# Substitutions in a minibinder against a NIL domain-containing protein

The starting design is a 70-residue minibinder that lays two helices against a NIL domain-containing protein from candidate division NC10. All structures and outcomes here come from computational prediction and scoring of the interface, not from measurement.

Target sequence: MATRRWSLTYPSKLIKEPVLYRVAKDYKLVPNIRKARVTETTGEVLVDFSGKEEDLKKGLNYLTGLGITVKEVRE

Starting design: QKRKLSDKEFEKLQKWAFRKVLEGFKKVGKNEEKRGKILQAVLNVALKFDEYDEGDFKNSFEEEVEKILQ

Co-folded model of the target and the binder:
């Protein structure tokens, strides 16, 4: 079990898409959204995801495959 | 949750969630931490979509927003 803190930058076309819902549901990851800066044209979300290492890897691949920029944040 | 949502159910959920995010953002303003809590509240309710009727759905969301506004 691990927790990763990710800064997600959405391309504008994905701002209305339920990306985090799909990550949580399809990859069995538990989200904890820390901050959000979301407008009609920009989307930046700081989120902790908790789950198995393999599921975190699958979730990351899903996010990047959609064109979301993912940066791991250390605290 | 043991079944996948139909395309129509998913579309309804997506529209509801987007509307609620906009409503919540208006209530909390531009505070990034409170906006994160609004998104989390909407997400929590959406993940339980098949477990609630429409009335319970609204009540759960309103309860979470009240906690954020405290």
């Amino acid at each position: 079990m691990a927790t990763r803190r990710w800064s997600l930058t959405y391309p504008s076309k994905l701002i209305k898409e339920p990306v985090l819902y799909r990550v949580a549901k399809d990859y069995k990851l538990v989200p904890n959204i820390r901050k959000a800066r979301v407008t009609e044209t920009t989307g930046e979300v700081l989120v902790d995801f908790s789950g198995k290492e393999e599921d975190l890897k699958k979730g990351l691949n899903y996010l990047t495959g959609l064109g979301i920029t993912v940066k791991e944040v250390r605290e | 949750q043991k079944r996948k949502l139909s395309d129509k159910e998913f579309e309804k959920l997506q529209k509801w969630a987007f509307r609620k995010v906009l409503e919540g953002f208006k209530k909390v303003g531009k505070n990034e931490e409170k906006r994160g809590k609004i998104l989390q509240a909407v997400l929590n309710v959406a993940l339980k979509f098949d477990e609630y009727d429409e009335g319970d759905f609204k009540n759960s969301f309103e309860e979470e927003v009240e906690k954020i506004l405290q």

The binder's first helix meets target Lys16, Pro18, Tyr21 and Val38. Its second runs along the target strand spanning Pro31 to Arg37, hydrogen-bonding to the backbone, and reaches the target helix bearing Tyr21. Each variant is built from and compared with the incumbent, the best design so far.

## 1. E32D and L47M

In the second helix, binder Glu32 forms a salt bridge with target Arg37 and a backbone hydrogen bond with target Ala36, while binder Leu47 rests against target Tyr21 and Ala24. Predicted affinity is essentially unchanged, and the incumbent stays. Asp32 preserves both polar interactions, and Met47 adds contact with target Lys25 without evident net benefit.

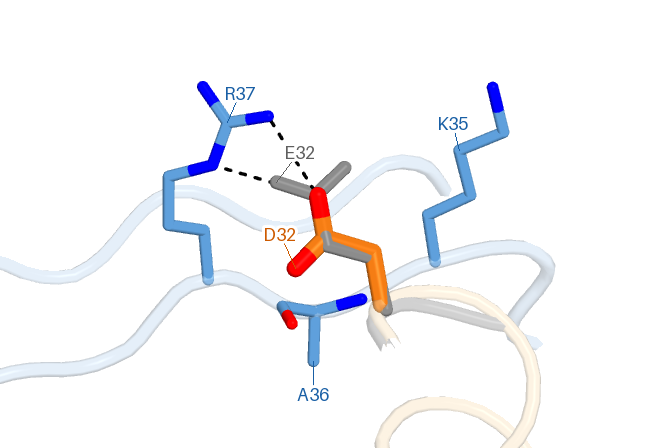
E32D beside target Lys35, Ala36 and Arg37, with the old side chain gray, the new one orange and target residues blue. These views use one predicted model apiece and draw its polar contacts as dashes; a bond that most other predictions lack is treated as absent in the text.

## 2. L13F and G36L

Binder Leu13 contacts target Tyr21, and binder Gly36 grazes the target strand from Ile33 to Ala36. Predicted affinity falls sharply. No reliable complex emerges; leucine may be too bulky where the helix approaches the strand, though Phe13 could contribute.

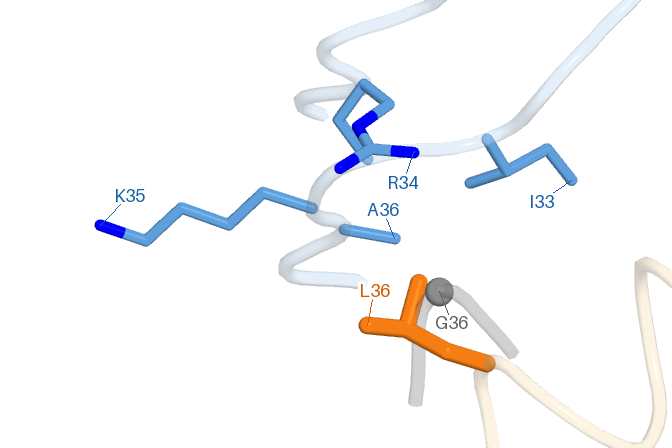
G36L beside target Ile33 through Ala36.

## 3. L13D and L43R

Binder Leu13 and Leu43 both touch target Tyr21, and Leu43 also meets target Leu20 and Pro31. The result is a large fall in predicted affinity. The binder's placement becomes uncertain, plausibly because charges are costly to bury against this nonpolar patch.

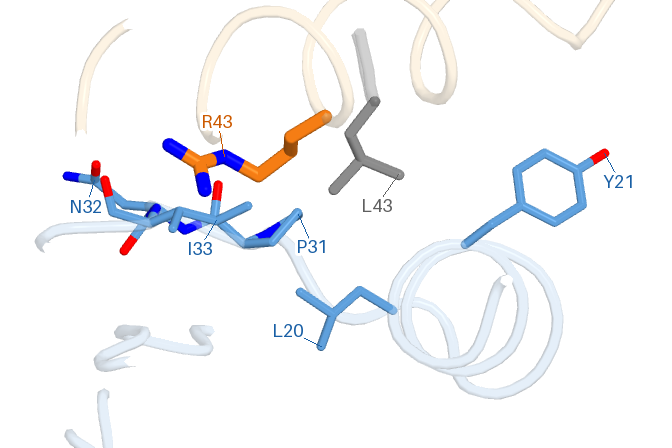
L43R overlaid on the incumbent's pose, near target Leu20, Tyr21 and Pro31.

## 4. F25W and E32I

Binder Phe25, in the first helix, leans on target Val38, while binder Glu32 pairs with target Arg37. Predicted affinity falls. Trp25 still reaches Val38 and Ile32 keeps the backbone hydrogen bond, but contact with Arg37 disappears. That loss or the larger ring may be responsible.

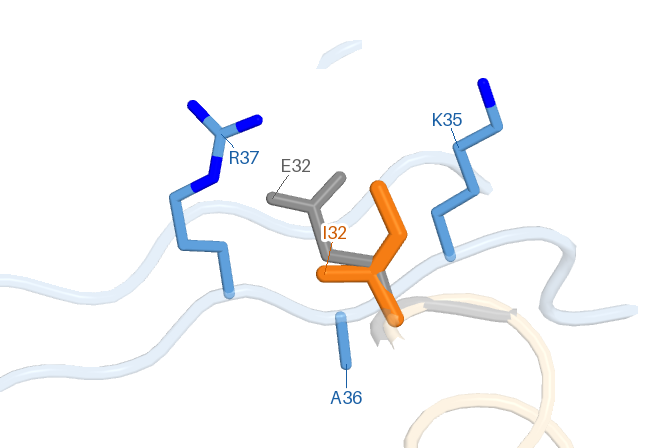
E32I with target Lys35, Ala36 and Arg37.

## 5. E32N and A46G

These substitutions replace binder Glu32, the partner of target Arg37, and binder Ala46, which touches target Tyr21. Together they lower predicted affinity. Asn32 contacts Arg37 without a salt bridge, and Gly46 scarcely reaches Tyr21. Either change could account for the fall.

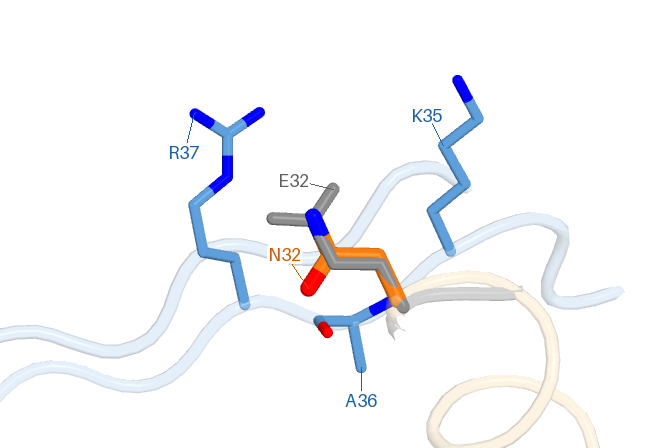
E32N beside target Lys35, Ala36 and Arg37.

## 6. R35V and Q40W

Binder Arg35 brushes target Ala36 and Val38, while binder Gln40 hydrogen-bonds to the backbone of target Pro31 and Ile33. Predicted affinity falls steeply, and the complex cannot be modelled with confidence. Tryptophan probably cannot replace an amide that both donates and accepts hydrogen bonds.

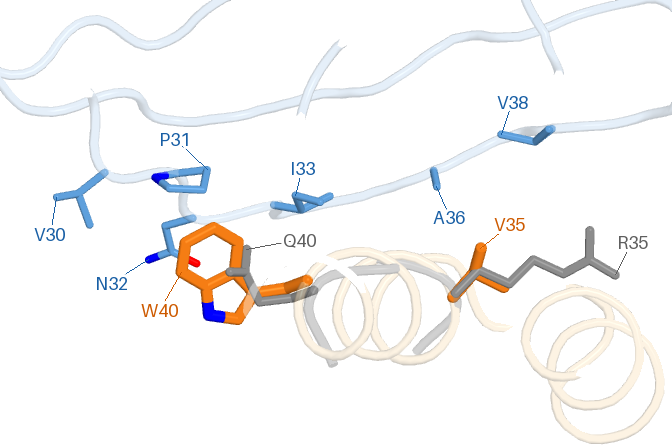
Q40W and R35V overlaid on the incumbent's pose, near target Pro31, Ile33, Ala36 and Val38.

## 7. E32S and G36F

Both binder positions face the target strand, Glu32 at Ala36 and Arg37, and Gly36 lightly at Ile33 through Ala36. A large fall in predicted affinity follows, with no dependable placement. The phenyl ring may push the helix off the strand, compounding the loss of the acidic side chain.

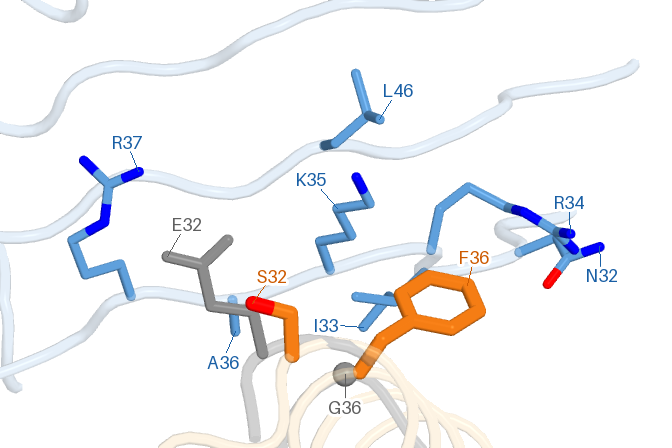
G36F and E32S overlaid on the incumbent's pose, along target Asn32 through Arg37.

## 8. F10V and Q40Y

Binder Phe10 covers target Pro18 and Tyr21, and binder Gln40 bonds to the strand backbone. Predicted affinity falls far below the incumbent's. The binding geometry is unresolved, but valine likely covers less surface, and tyrosine is unlikely to reproduce glutamine's hydrogen bonds.

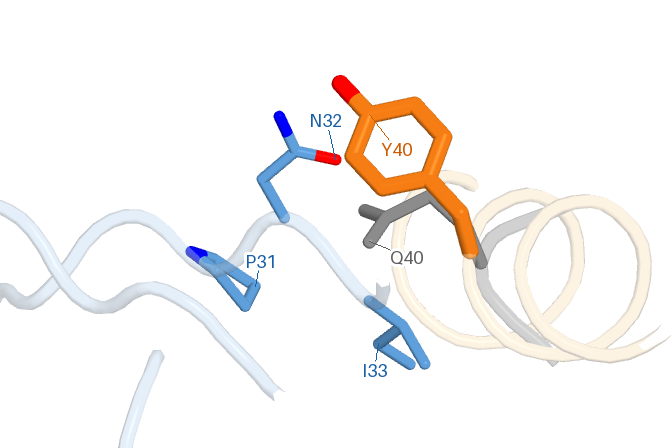
Q40Y overlaid on the incumbent's pose, near target Pro31, Asn32 and Ile33.

## 9. F18E and L39Q

Binder Phe18 lies against target Lys16, and binder Leu39 against target Ile33 and Ala36. Here predicted affinity falls heavily, leaving no trustworthy arrangement. Both replacements are polar, so lost hydrophobic packing is a reasonable explanation.

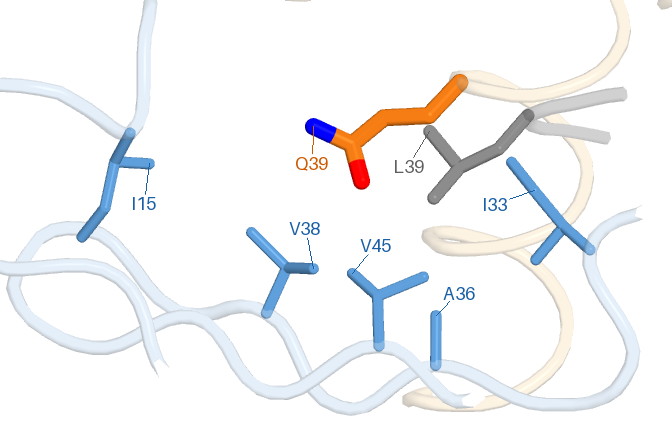
L39Q among target Ile15, Ile33, Ala36, Val38 and Val45.

## 10. V42Q and A46S

In the second helix, binder Val42 has no consistent target contact, and binder Ala46 sits against target Tyr21. Predicted affinity rises, and both substitutions pass into the new incumbent.

Ser46 retains the Tyr21 contact, while Gln42 still has no steady partner. Elsewhere, binder Phe18 gains target Ile15 and Val38, binder Leu22 gains target Thr39, and binder Leu39 loses target Ile33. The first helix may settle closer to the target, but neither substitution can be credited alone.

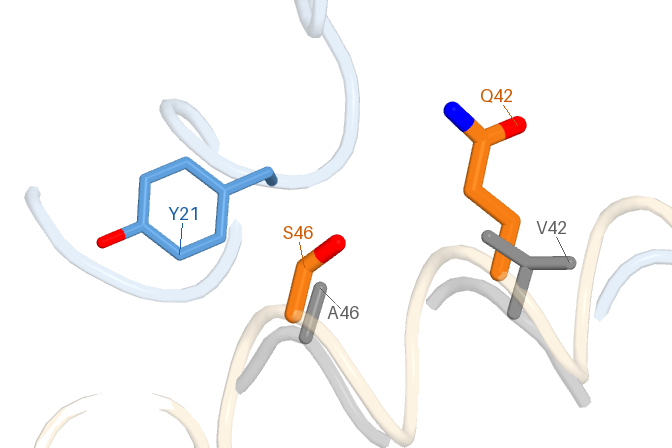
A46S and V42Q with target Tyr21.

## 11. F18E and L39W

Binder Phe18 now spans target Ile15, Lys16 and Val38, while binder Leu39 touches target Ala36. Predicted affinity falls sharply. Trp39 reaches widely, including to target Tyr10, Ile33 and Val45, but Glu18 keeps only Lys16, and binder Gln14 and Leu22 lose their contacts with target loops. Loosening of the first helix apparently outweighs any benefit from tryptophan.

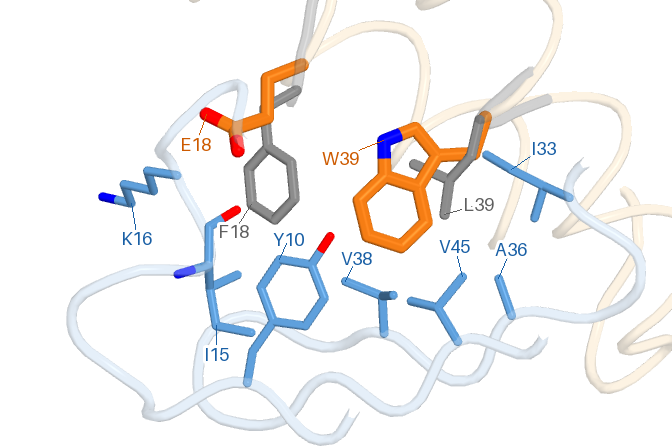
L39W and F18E among target Tyr10, Ile15, Lys16, Ile33, Val38 and Val45.

## 12. E33N and L39D

Along the strand, binder Glu33 meets target Lys35, and binder Leu39 meets target Ala36. The variant shows a steep fall in predicted affinity and cannot be placed reliably. Burying aspartate among nonpolar target side chains is the likelier cause, although E33N is not tested separately.

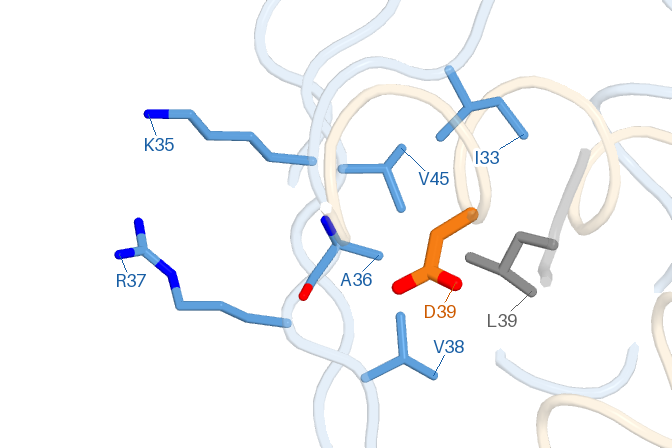
L39D overlaid on the incumbent's pose, near target Ile33, Ala36, Val38 and Val45.

## 13. F18W and F25Y

Binder Phe18 and Phe25 share target Val38, with Phe18 also touching target Ile15 and Lys16. Predicted affinity falls greatly, and no convincing complex forms. Aromatic character alone seems insufficient: the larger indole or the added hydroxyl may fit poorly.

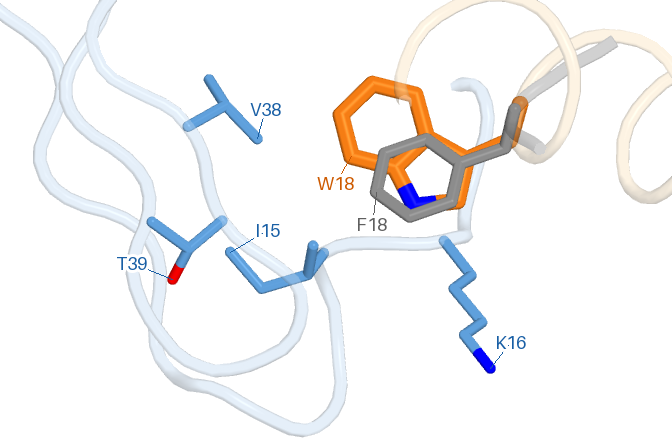
F18W beside target Ile15, Lys16, Val38 and Thr39.

## 14. Q40M and L43K

Binder Gln40 bonds to the strand backbone, and binder Leu43 nestles against target Leu20, Tyr21 and Pro31. The fall in predicted affinity is large, and the pose is uncertain. Methionine lacks the hydrogen-bonding amide and lysine brings charge to a nonpolar patch, so either could be damaging.

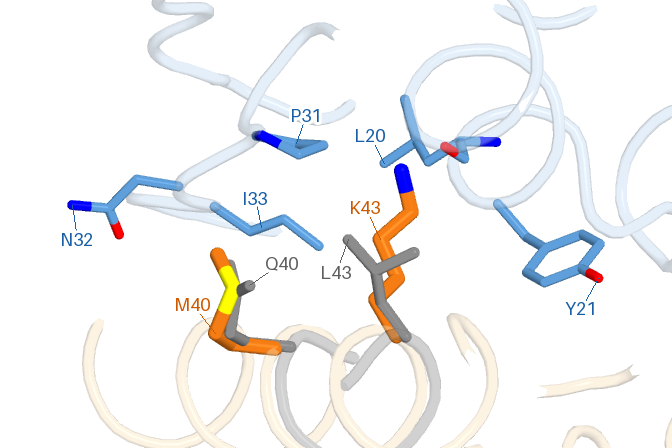
L43K and Q40M overlaid on the incumbent's pose, near target Leu20, Tyr21, Pro31 and Ile33.

## 15. F10W and G36Y

Binder Phe10 contacts target Tyr21, while binder Gly36 skims target Ile33, Lys35 and Ala36. Predicted affinity falls steeply, without a well-defined complex. As with leucine and phenylalanine, crowding at binder position 36 is plausible, though a second substitution again clouds the attribution.

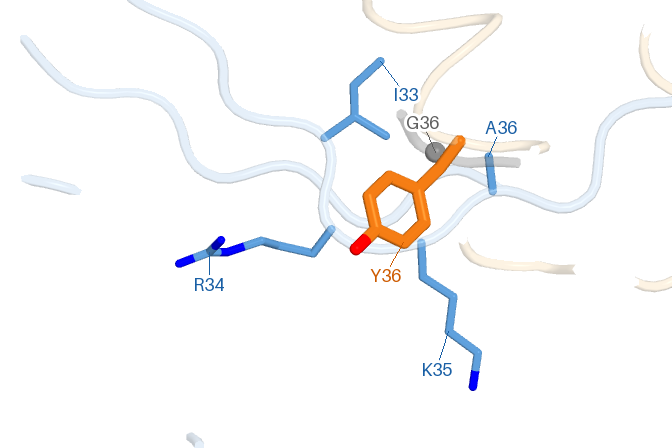
G36Y facing target Ile33 through Ala36.

## 16. Q14M and G36A

Binder Gln14 rests on target Pro18, and binder Gly36 only just reaches the strand. Predicted affinity holds about level, so neither substitution is kept. Met14 retains Pro18, and the new alanine fits against target Ile33, Arg34 and Lys35. Binder Glu33 and Leu39 lose strand contacts, perhaps offsetting that gain.

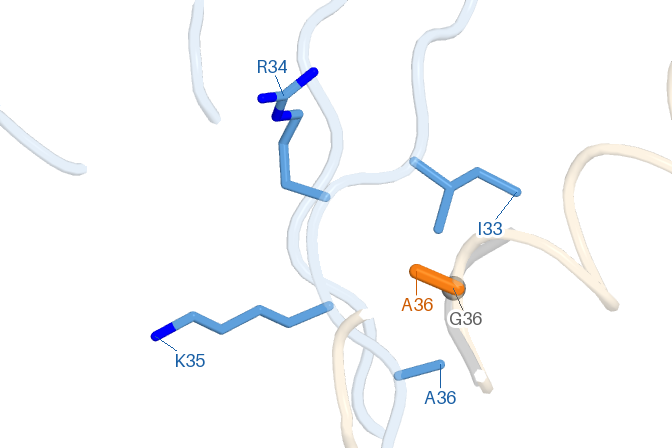
G36A beside target Ile33 through Ala36.

## 17. F25A and E32W

Binder Phe25 touches target Val38, while binder Glu32 contacts target Lys35 and forms the salt bridge with target Arg37. Predicted affinity rises, making this variant the incumbent.

Trp32 lies against Lys35 and Arg37 and keeps the backbone hydrogen bond. Ala25 has no steady contact, but binder Leu22 picks up Val38, and binder Leu39 trades target Ala36 for Ile33. A broad ring against long, cationic side chains may compensate for the salt bridge better than isoleucine or asparagine can, although F25A may also contribute.

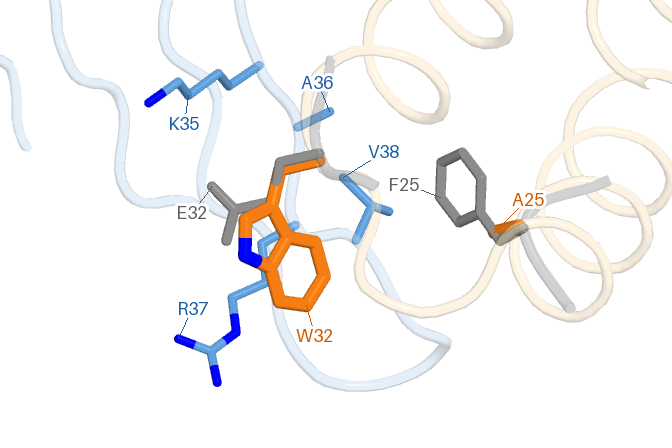
E32W and F25A with target Lys35 through Val38.

## 18. R35G and G36A

Binder Arg35 now contacts target Ala36, and binder Gly36 lightly touches the strand. The pair brings a rise in predicted affinity and is carried forward.

Binder Ala36 packs against target Ile33, Arg34 and Lys35, while Gly35 only grazes target Ala36 and binder Glu33 loses Lys35. Since G36A gives no net gain in variant 16, the benefit may depend on removing Arg35 or on the other differences between these designs.

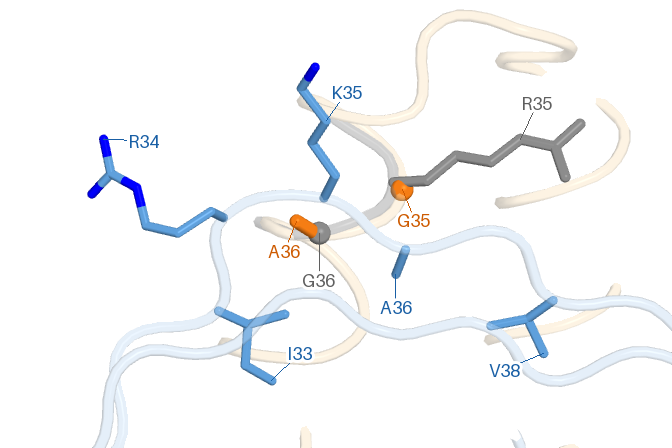
G36A and R35G near target Ile33 through Ala36 and Val38.

## The final design and what the target favors

Variant 18 is the best design overall, combining F25A, E32W, R35G, G36A, V42Q and A46S. Its predicted affinity is far above the starting design's, and its interface is confidently modelled.

Final design: QKRKLSDKEFEKLQKWAFRKVLEGAKKVGKNWEKGAKILQAQLNVSLKFDEYDEGDFKNSFEEEVEKILQ

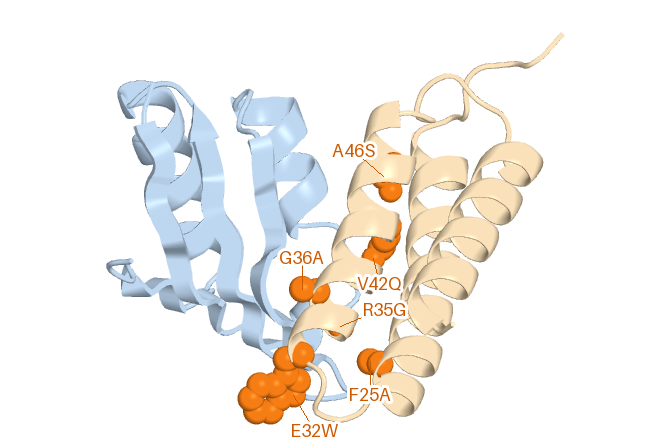
The final complex, with the target pale blue, the binder pale orange and side chains that differ from the start as orange spheres.

Because every substitution comes paired with another, preferences at single positions remain inferences. Along the target strand, the predictions favor backbone hydrogen bonding through binder Gln40 and the main chain of position 32. That position suits tryptophan or an acidic side chain facing target Arg37, while binder position 36 suits alanine or glycine.

They also favor hydrophobic packing: binder Phe10, Leu43 and Leu47 around target Tyr21, binder Phe18 and Leu22 around target Val38, and binder Leu39 against target Ile33 and Val45. The small binder Ser46 also touches Tyr21, and binder Glu11 and Asp50 form salt bridges with target Arg22 and Lys25, respectively.

In the binder, the predictions argue against bulk at position 36, polar or charged residues at 39, positive charge at 43, and replacement of Phe10, Phe18 or Gln40.